User: How does a binder grip a surface where exposed hydrophobic side chains lie among acidic ones? The target is a PF08974 domain protein from Bacillota, and the binder is a 94-residue minibinder.

Target: MKIDFDNKQMDLLNKIGFPFSLSEDLSDDDILLIDEKVSEYFQLNGIDNDRVNDIGFLCESIIDCIS

Starting design: PGRLEILAIAEILIERAEKVLDDIDKDKFGLSKDEKRQLRAVAKNLLRVFMLLEHAAIKGEGYQEQFEIVKEIVKIVFGKFPEKAREILSLIFQ

Co-folded model of the target and the binder:
Amino acid sequence: MKIDFDNKQMDLLNKIGFPFSLSEDLSDDDILLIDEKVSEYFQLNGIDNDRVNDIGFLCESIIDCIS
Amino acid sequence: PGRLEILAIAEILIERAEKVLDDIDKDKFGLSKDEKRQLRAVAKNLLRVFMLLEHAAIKGEGYQEQFEIVKEIVKIVFGKFPEKAREILSLIFQ
């Protein structure tokens, strides 16, 4: 599966870091790892003071791309 | 709990999270635009966490640890949100 992430999504994914190229065909295991790491990033960084912040919404948008 | 019990729990949580997301999209809770956006993002994240638990239970690897992580995430999420959001999210954990 090949996914066209936008610039903000790519910046976040590159900040998280993955042991594979995000611009190449992604295996099911690659997608599972993205799902896991981005979901964790949402939990750690995506919520401030009873609200989802811009990081959280960015994580959600990435999850929408891989679903 | 054992592997099959955790699998059954994950499947129930997934079904309920999907129903809550559908009900949000159909405006069944009378939410403002901002409230819908907020709650949808949280419910989607919970859904991903539950799907990861299901995957671990199917694989037979790490599901006990993942189940403990799910319980901690639920506590954190419920502790961070106002009463209205908590009431809606609690429908998942009935």

Expert: It has to cover the nonpolar patches while offering partners to any polar groups it takes out of water. All structures and binding changes here are computed, and none is confirmed by measurement. The binder starts with helix 2 lying across the site, and helix 3 and the following loop at one edge.

User: Does the binder mutation R37I raise, lower or preserve binding?

Expert: It lowers predicted binding sharply. R37, on helix 2, rests against target F57, and with isoleucine there is no reliable bound pose. A short, branched side chain may fit that ring poorly.

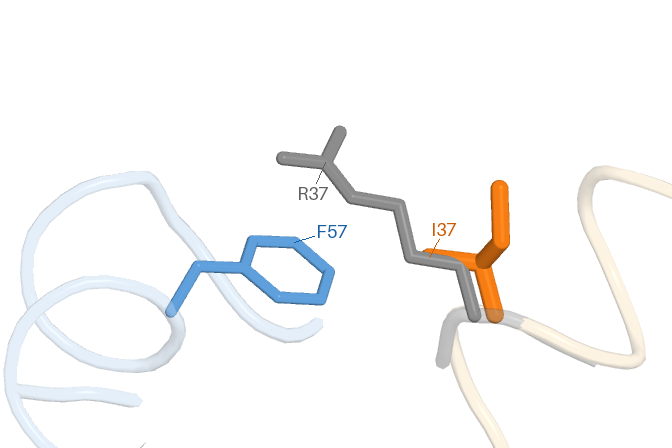
R37I beside target F57, with the old side chain gray, the new one orange and target residues blue. Each close-up shows one of several predicted models, with close polar atoms joined by dashes; the description keeps to bonds found in a majority of the models.

User: Does the N45E mutant bind more tightly or more loosely than the running best?

Expert: Far more loosely, by prediction. N45, midway along helix 2, touches target F42 and hydrogen-bonds to target Q43 and the S39 backbone. The mutant has no dependable placement, perhaps because glutamate cannot donate hydrogen bonds as the amide does.

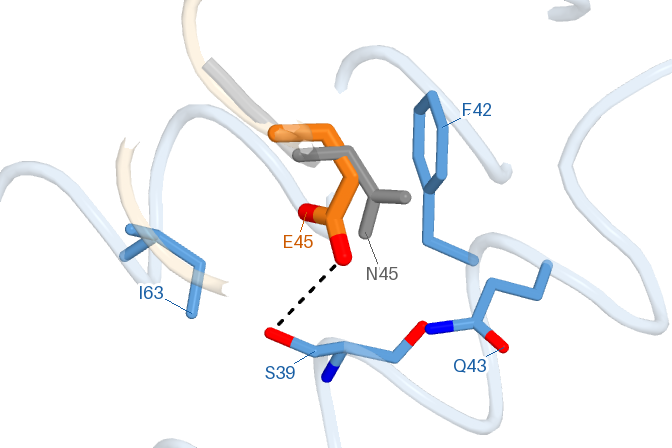
N45E with target S39, F42, Q43 and I63.

User: Does A41V with N45F weaken or strengthen binding?

Expert: The pair greatly weakens modelled binding. A41, on helix 2, nestles among target F42, V52 and F57, while binder N45 supplies hydrogen bonds. No convincing complex forms, and either crowding or lost polar contacts could be responsible.

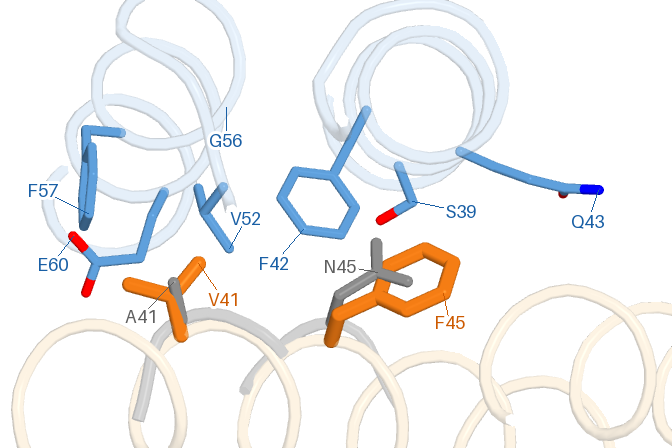
A41V and N45F with target S39, F42, Q43, V52 and F57.

User: If we swap in Q38I and A41K, does the binder hold on any differently?

Expert: Yes, it is predicted to lose much of its hold. Q38, on helix 2, lies against target R51 and V52 and hydrogen-bonds to the latter's backbone. The mutant's position is uncertain. Isoleucine's side chain cannot make that bond, and lysine may be too large for alanine's niche, but their effects are not separated.

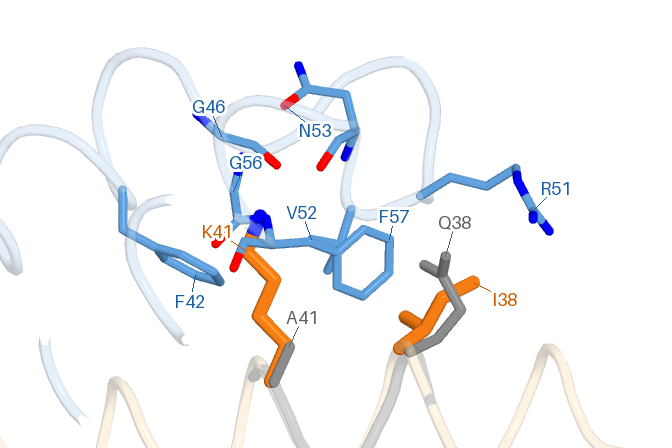
Q38I and A41K laid onto the earlier pose, with target F42, R51, V52 and F57.

User: Is K44A expected to keep, gain or lose binding?

Expert: It is expected to lose a great deal. K44, on helix 2, forms salt bridges with target E60 and D64. The alanine mutant has no trustworthy pose, suggesting that this acidic patch needs a positive partner.

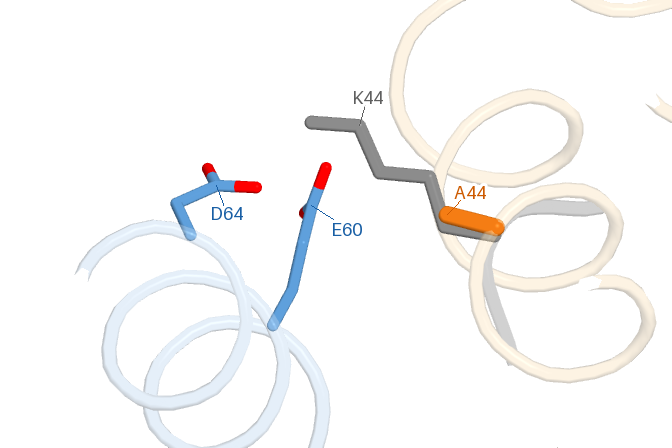
K44A laid onto the earlier pose, with target E60 and D64.

User: Does R48H raise, lower or preserve binding?

Expert: It raises predicted binding greatly and becomes the running best. R48, on helix 2, makes a salt bridge with target D35, touches target I63 and hydrogen-bonds to target S67. Histidine keeps the latter contacts, and both hydrogen-bonds to and rests against D35. A compact polar ring may fit here better than a long charged chain.

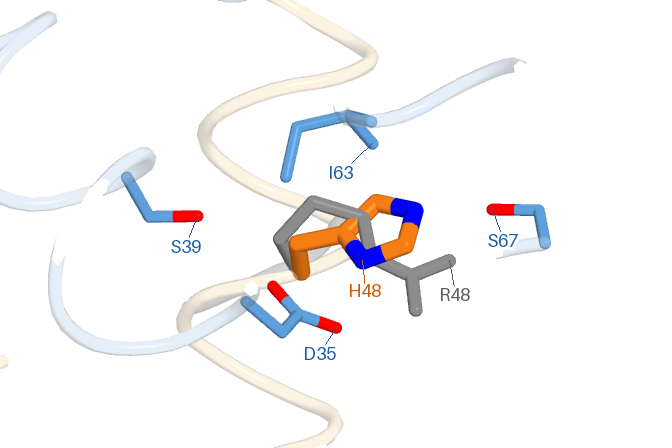
R48H with target D35, S39, I63 and S67.

User: With R48H carried forward, does R37N bind more tightly or more loosely?

Expert: More loosely, in the prediction. Asparagine touches target F57 as arginine does, so the contacts alone do not explain the drop. Together with R37I, it suggests that arginine's length or charge is useful.

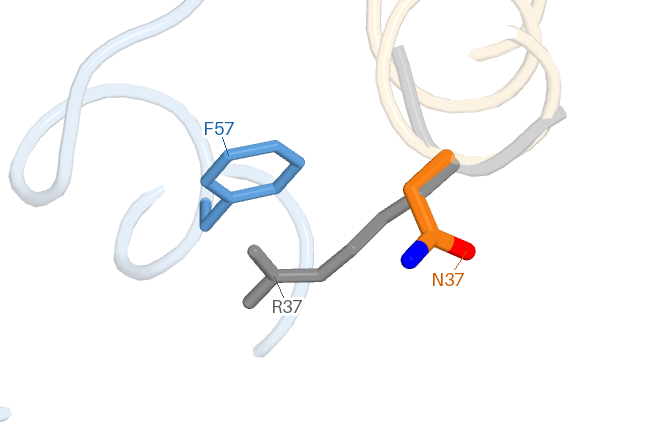
R37N beside target F57.

User: Does R40L weaken or strengthen binding?

Expert: It weakens computed binding severely. R40, on helix 2, only grazes target E60, yet the leucine mutant cannot be placed reliably. So faint a contact explains little, though positive charge near an acidic surface may matter.

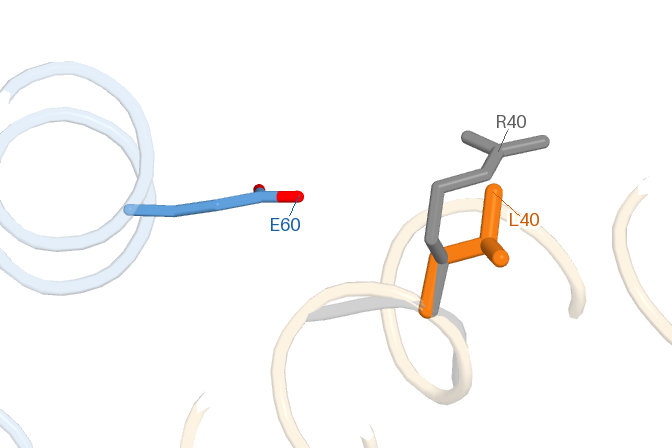
R40L laid onto the earlier pose, with target E60.

User: If we swap in H48T, does the hold change?

Expert: Yes, the modelled hold is much weaker. Threonine still touches target D35 and I63 but lacks histidine's hydrogen bonds to target D35 and S67, probably because it is too short. Binder L52 gains contact with D35, while binder A41 loses target F42.

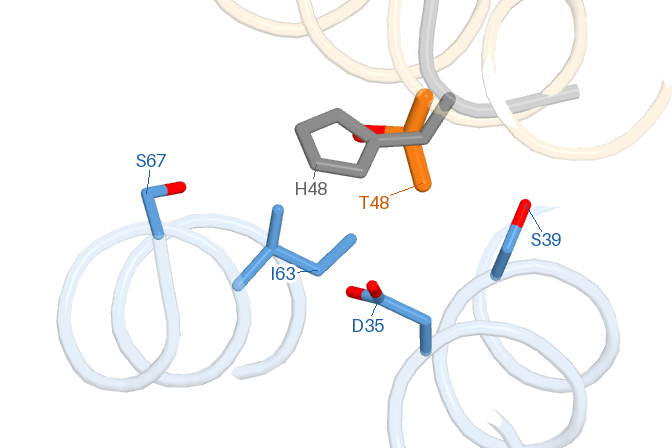
H48T with target D35, S39, I63 and S67.

User: Is V42F with N45E expected to keep, gain or lose binding?

Expert: A large loss is expected. Binder V42, on helix 2, only brushes target F42 and V52, while binder N45 hydrogen-bonds to the target. No credible pose emerges. N45E is already damaging alone in the starting design, so this says little about phenylalanine.

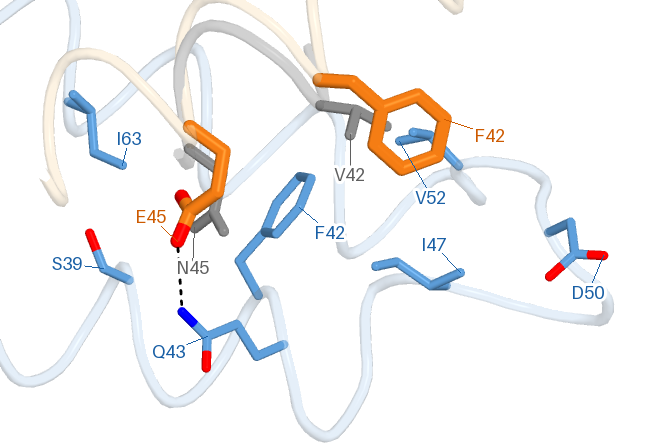
V42F and N45E with target S39, F42, Q43 and V52.

User: Does A41G with L52R raise, lower or preserve binding?

Expert: It lowers predicted binding steeply. Binder A41 sits in the hydrophobic patch, and binder L52, farther along helix 2, meets target L32 and E36. The mutant has no settled placement. Glycine may loosen the helix and arginine may disturb packing, but neither can be singled out.

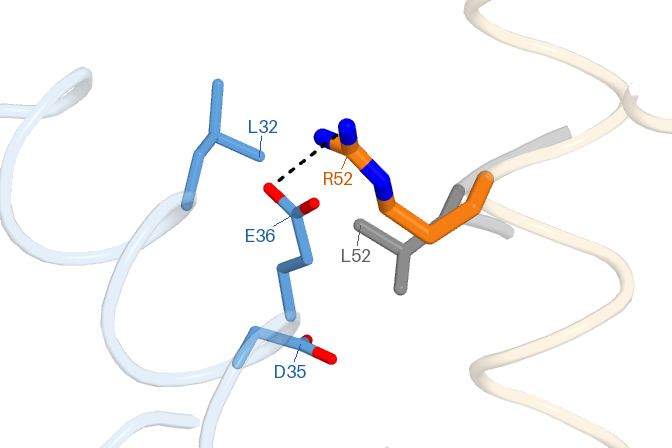
L52R with target L32, D35 and E36.

User: Does N45Y bind more tightly or more loosely than the running best?

Expert: Far more loosely, as modelled, with no reliable pose. Tyrosine replaces the amide that bonds to target S39 and Q43 with a bulky ring. As with glutamate and phenylalanine, the likely problem is a mismatch in size and hydrogen bonding.

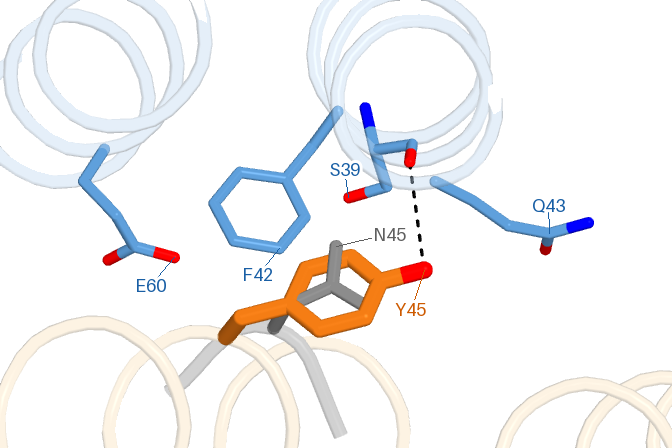
N45Y with target S39, F42, Q43 and E60.

User: Does V42M weaken or strengthen binding?

Expert: Neither; predicted binding is about steady. Methionine reaches target V52, which valine only skims, but the added contact brings no clear benefit, so valine stays.

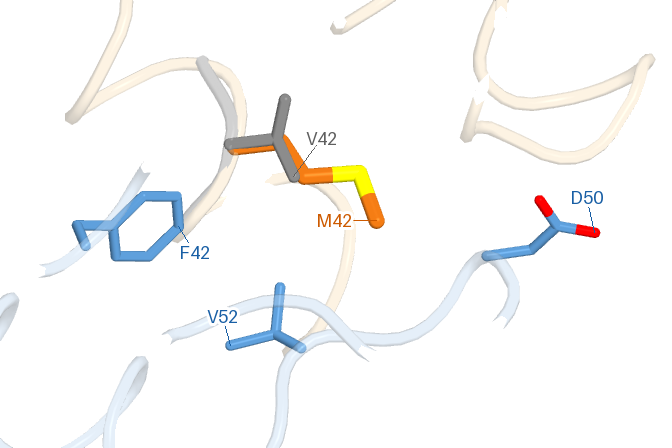
V42M with target F42, D50 and V52.

User: If we swap in Q38D and I73A, does the binder hold on differently?

Expert: Yes, it is predicted to hold better, and both mutations join the running best. Aspartate stays against target R51 and V52, giving up the backbone hydrogen bond and forming a salt bridge with R51, while binder D34 loses its own. On helix 3, alanine largely withdraws from target Q43, which binder I76 now touches and whose backbone binder K80 hydrogen-bonds to. Binder V42 also meets target F42. The gain could come from either mutation or both.

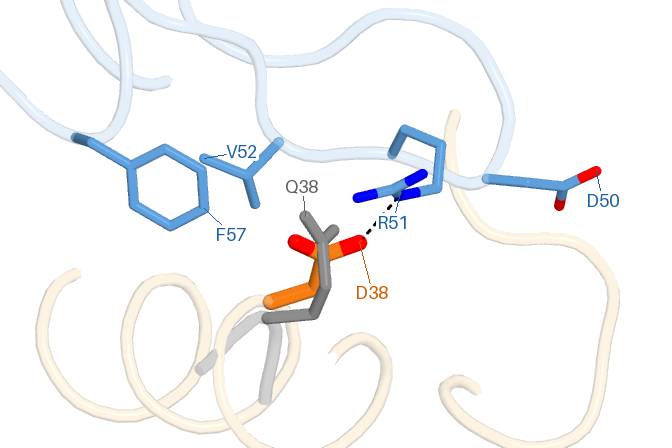
Q38D with target D50, R51, V52 and F57.

User: Is E83K expected to keep, gain or lose binding?

Expert: It is expected to keep about the same binding, and is not carried forward. Neither side chain at this helix 4 position touches the target consistently. A backbone hydrogen bond between binder K80 and target D50 disappears at no evident cost.

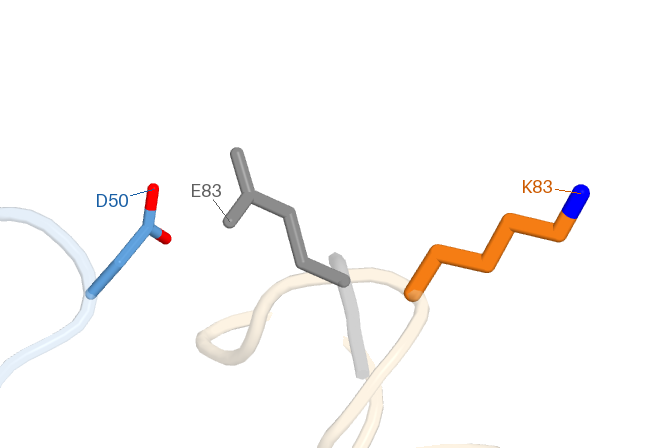
E83K with target D50.

User: Does A41V alone raise, lower or preserve binding?

Expert: It lowers computed binding greatly. Valine touches target F42, V52, F57 and E60 just as alanine does, and binder D38 even gains a hydrogen bond to the target V52 backbone. The contacts do not explain the loss, but the space may be too tight for a branched side chain.

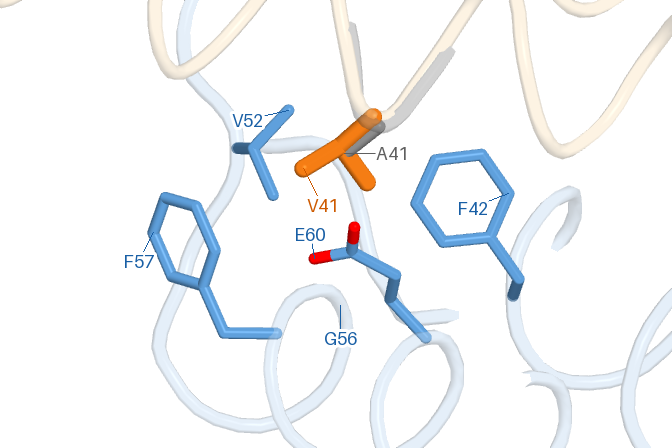
A41V with target F42, V52, F57 and E60.

User: Does K80M bind more tightly or more loosely?

Expert: Neither; it is predicted to bind about as well, so lysine stays. On helix 3, methionine keeps the contact with target I47 and the backbone bond to target D50. Lysine's hydrogen bonds to the target backbone at Q43 and L44 are lost, suggesting that they add little.

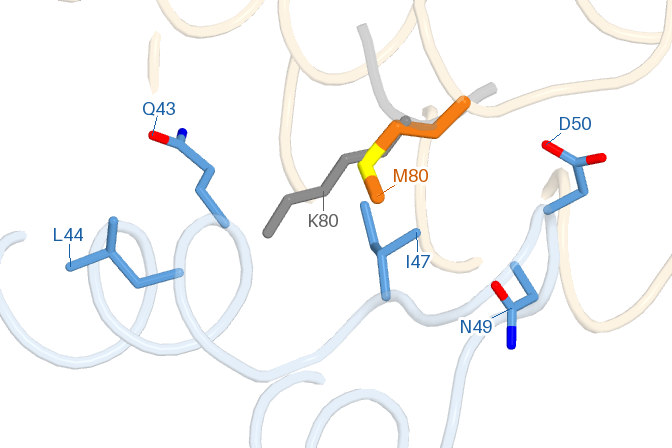
K80M with target Q43, L44, I47 and D50.

User: Does F81V weaken or strengthen binding?

Expert: It strengthens predicted binding and joins the running best. F81, in the loop after helix 3, lies against target I47 and D50, which valine hardly reaches. Binder K80 loses its backbone bond to D50, but binder D34 now touches target R51, and binder D38 hydrogen-bonds to the target V52 backbone. A smaller loop residue may let helix 2 seat better.

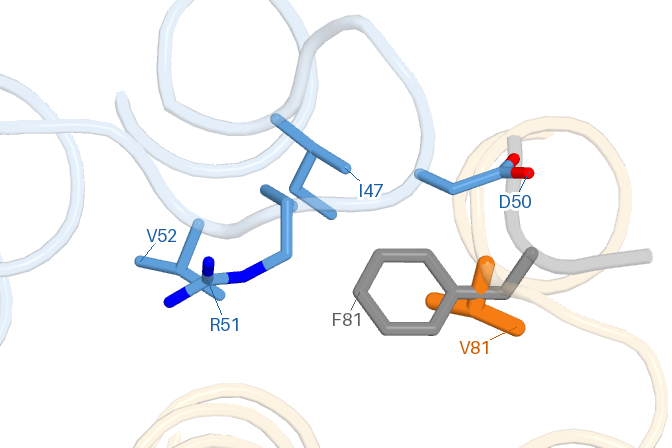
F81V with target I47, D50, R51 and V52.

User: Which design is best overall?

Expert: The one carrying Q38D, R48H, I73A and F81V. It has a confidently modelled interface and is predicted to bind far better than the start.

Final design: PGRLEILAIAEILIERAEKVLDDIDKDKFGLSKDEKRDLRAVAKNLLHVFMLLEHAAIKGEGYQEQFEIVKEAVKIVFGKVPEKAREILSLIFQ

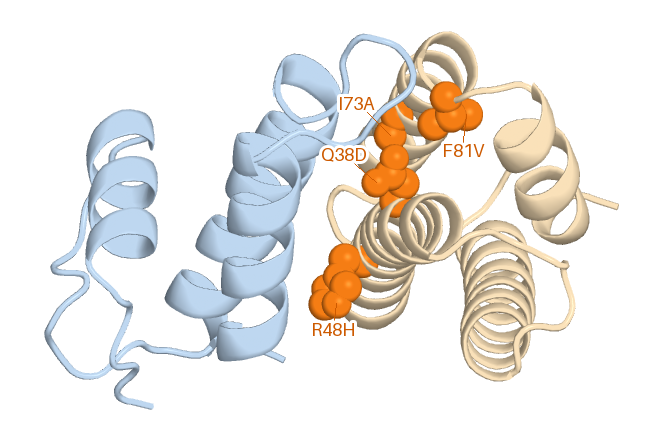
The final complex, with the target pale blue, the binder pale orange and side chains that differ from the start as orange spheres.

User: What does this target want from a binder?

Expert: The predictions favor an interface carried by helix 2. That means a small alanine at 41 against target F42, V52 and F57, asparagine at 45 bonding to target S39 and Q43, and histidine at 48 bridging target D35 and S67. They also favor lysine at 44 for target E60 and D64, and arginines at 37 and 40. Aspartate at 38, facing target R51, is supported only together with alanine at 73.

At the binder's edge, valine is preferred to phenylalanine at 81, while methionine at 42 or 80 and lysine at 83 make little difference. The predictions argue against extra bulk at 41, acidic or aromatic residues at 45, a side chain too short to hydrogen-bond at 48, and removing the long basic side chains at 37, 40 or 44.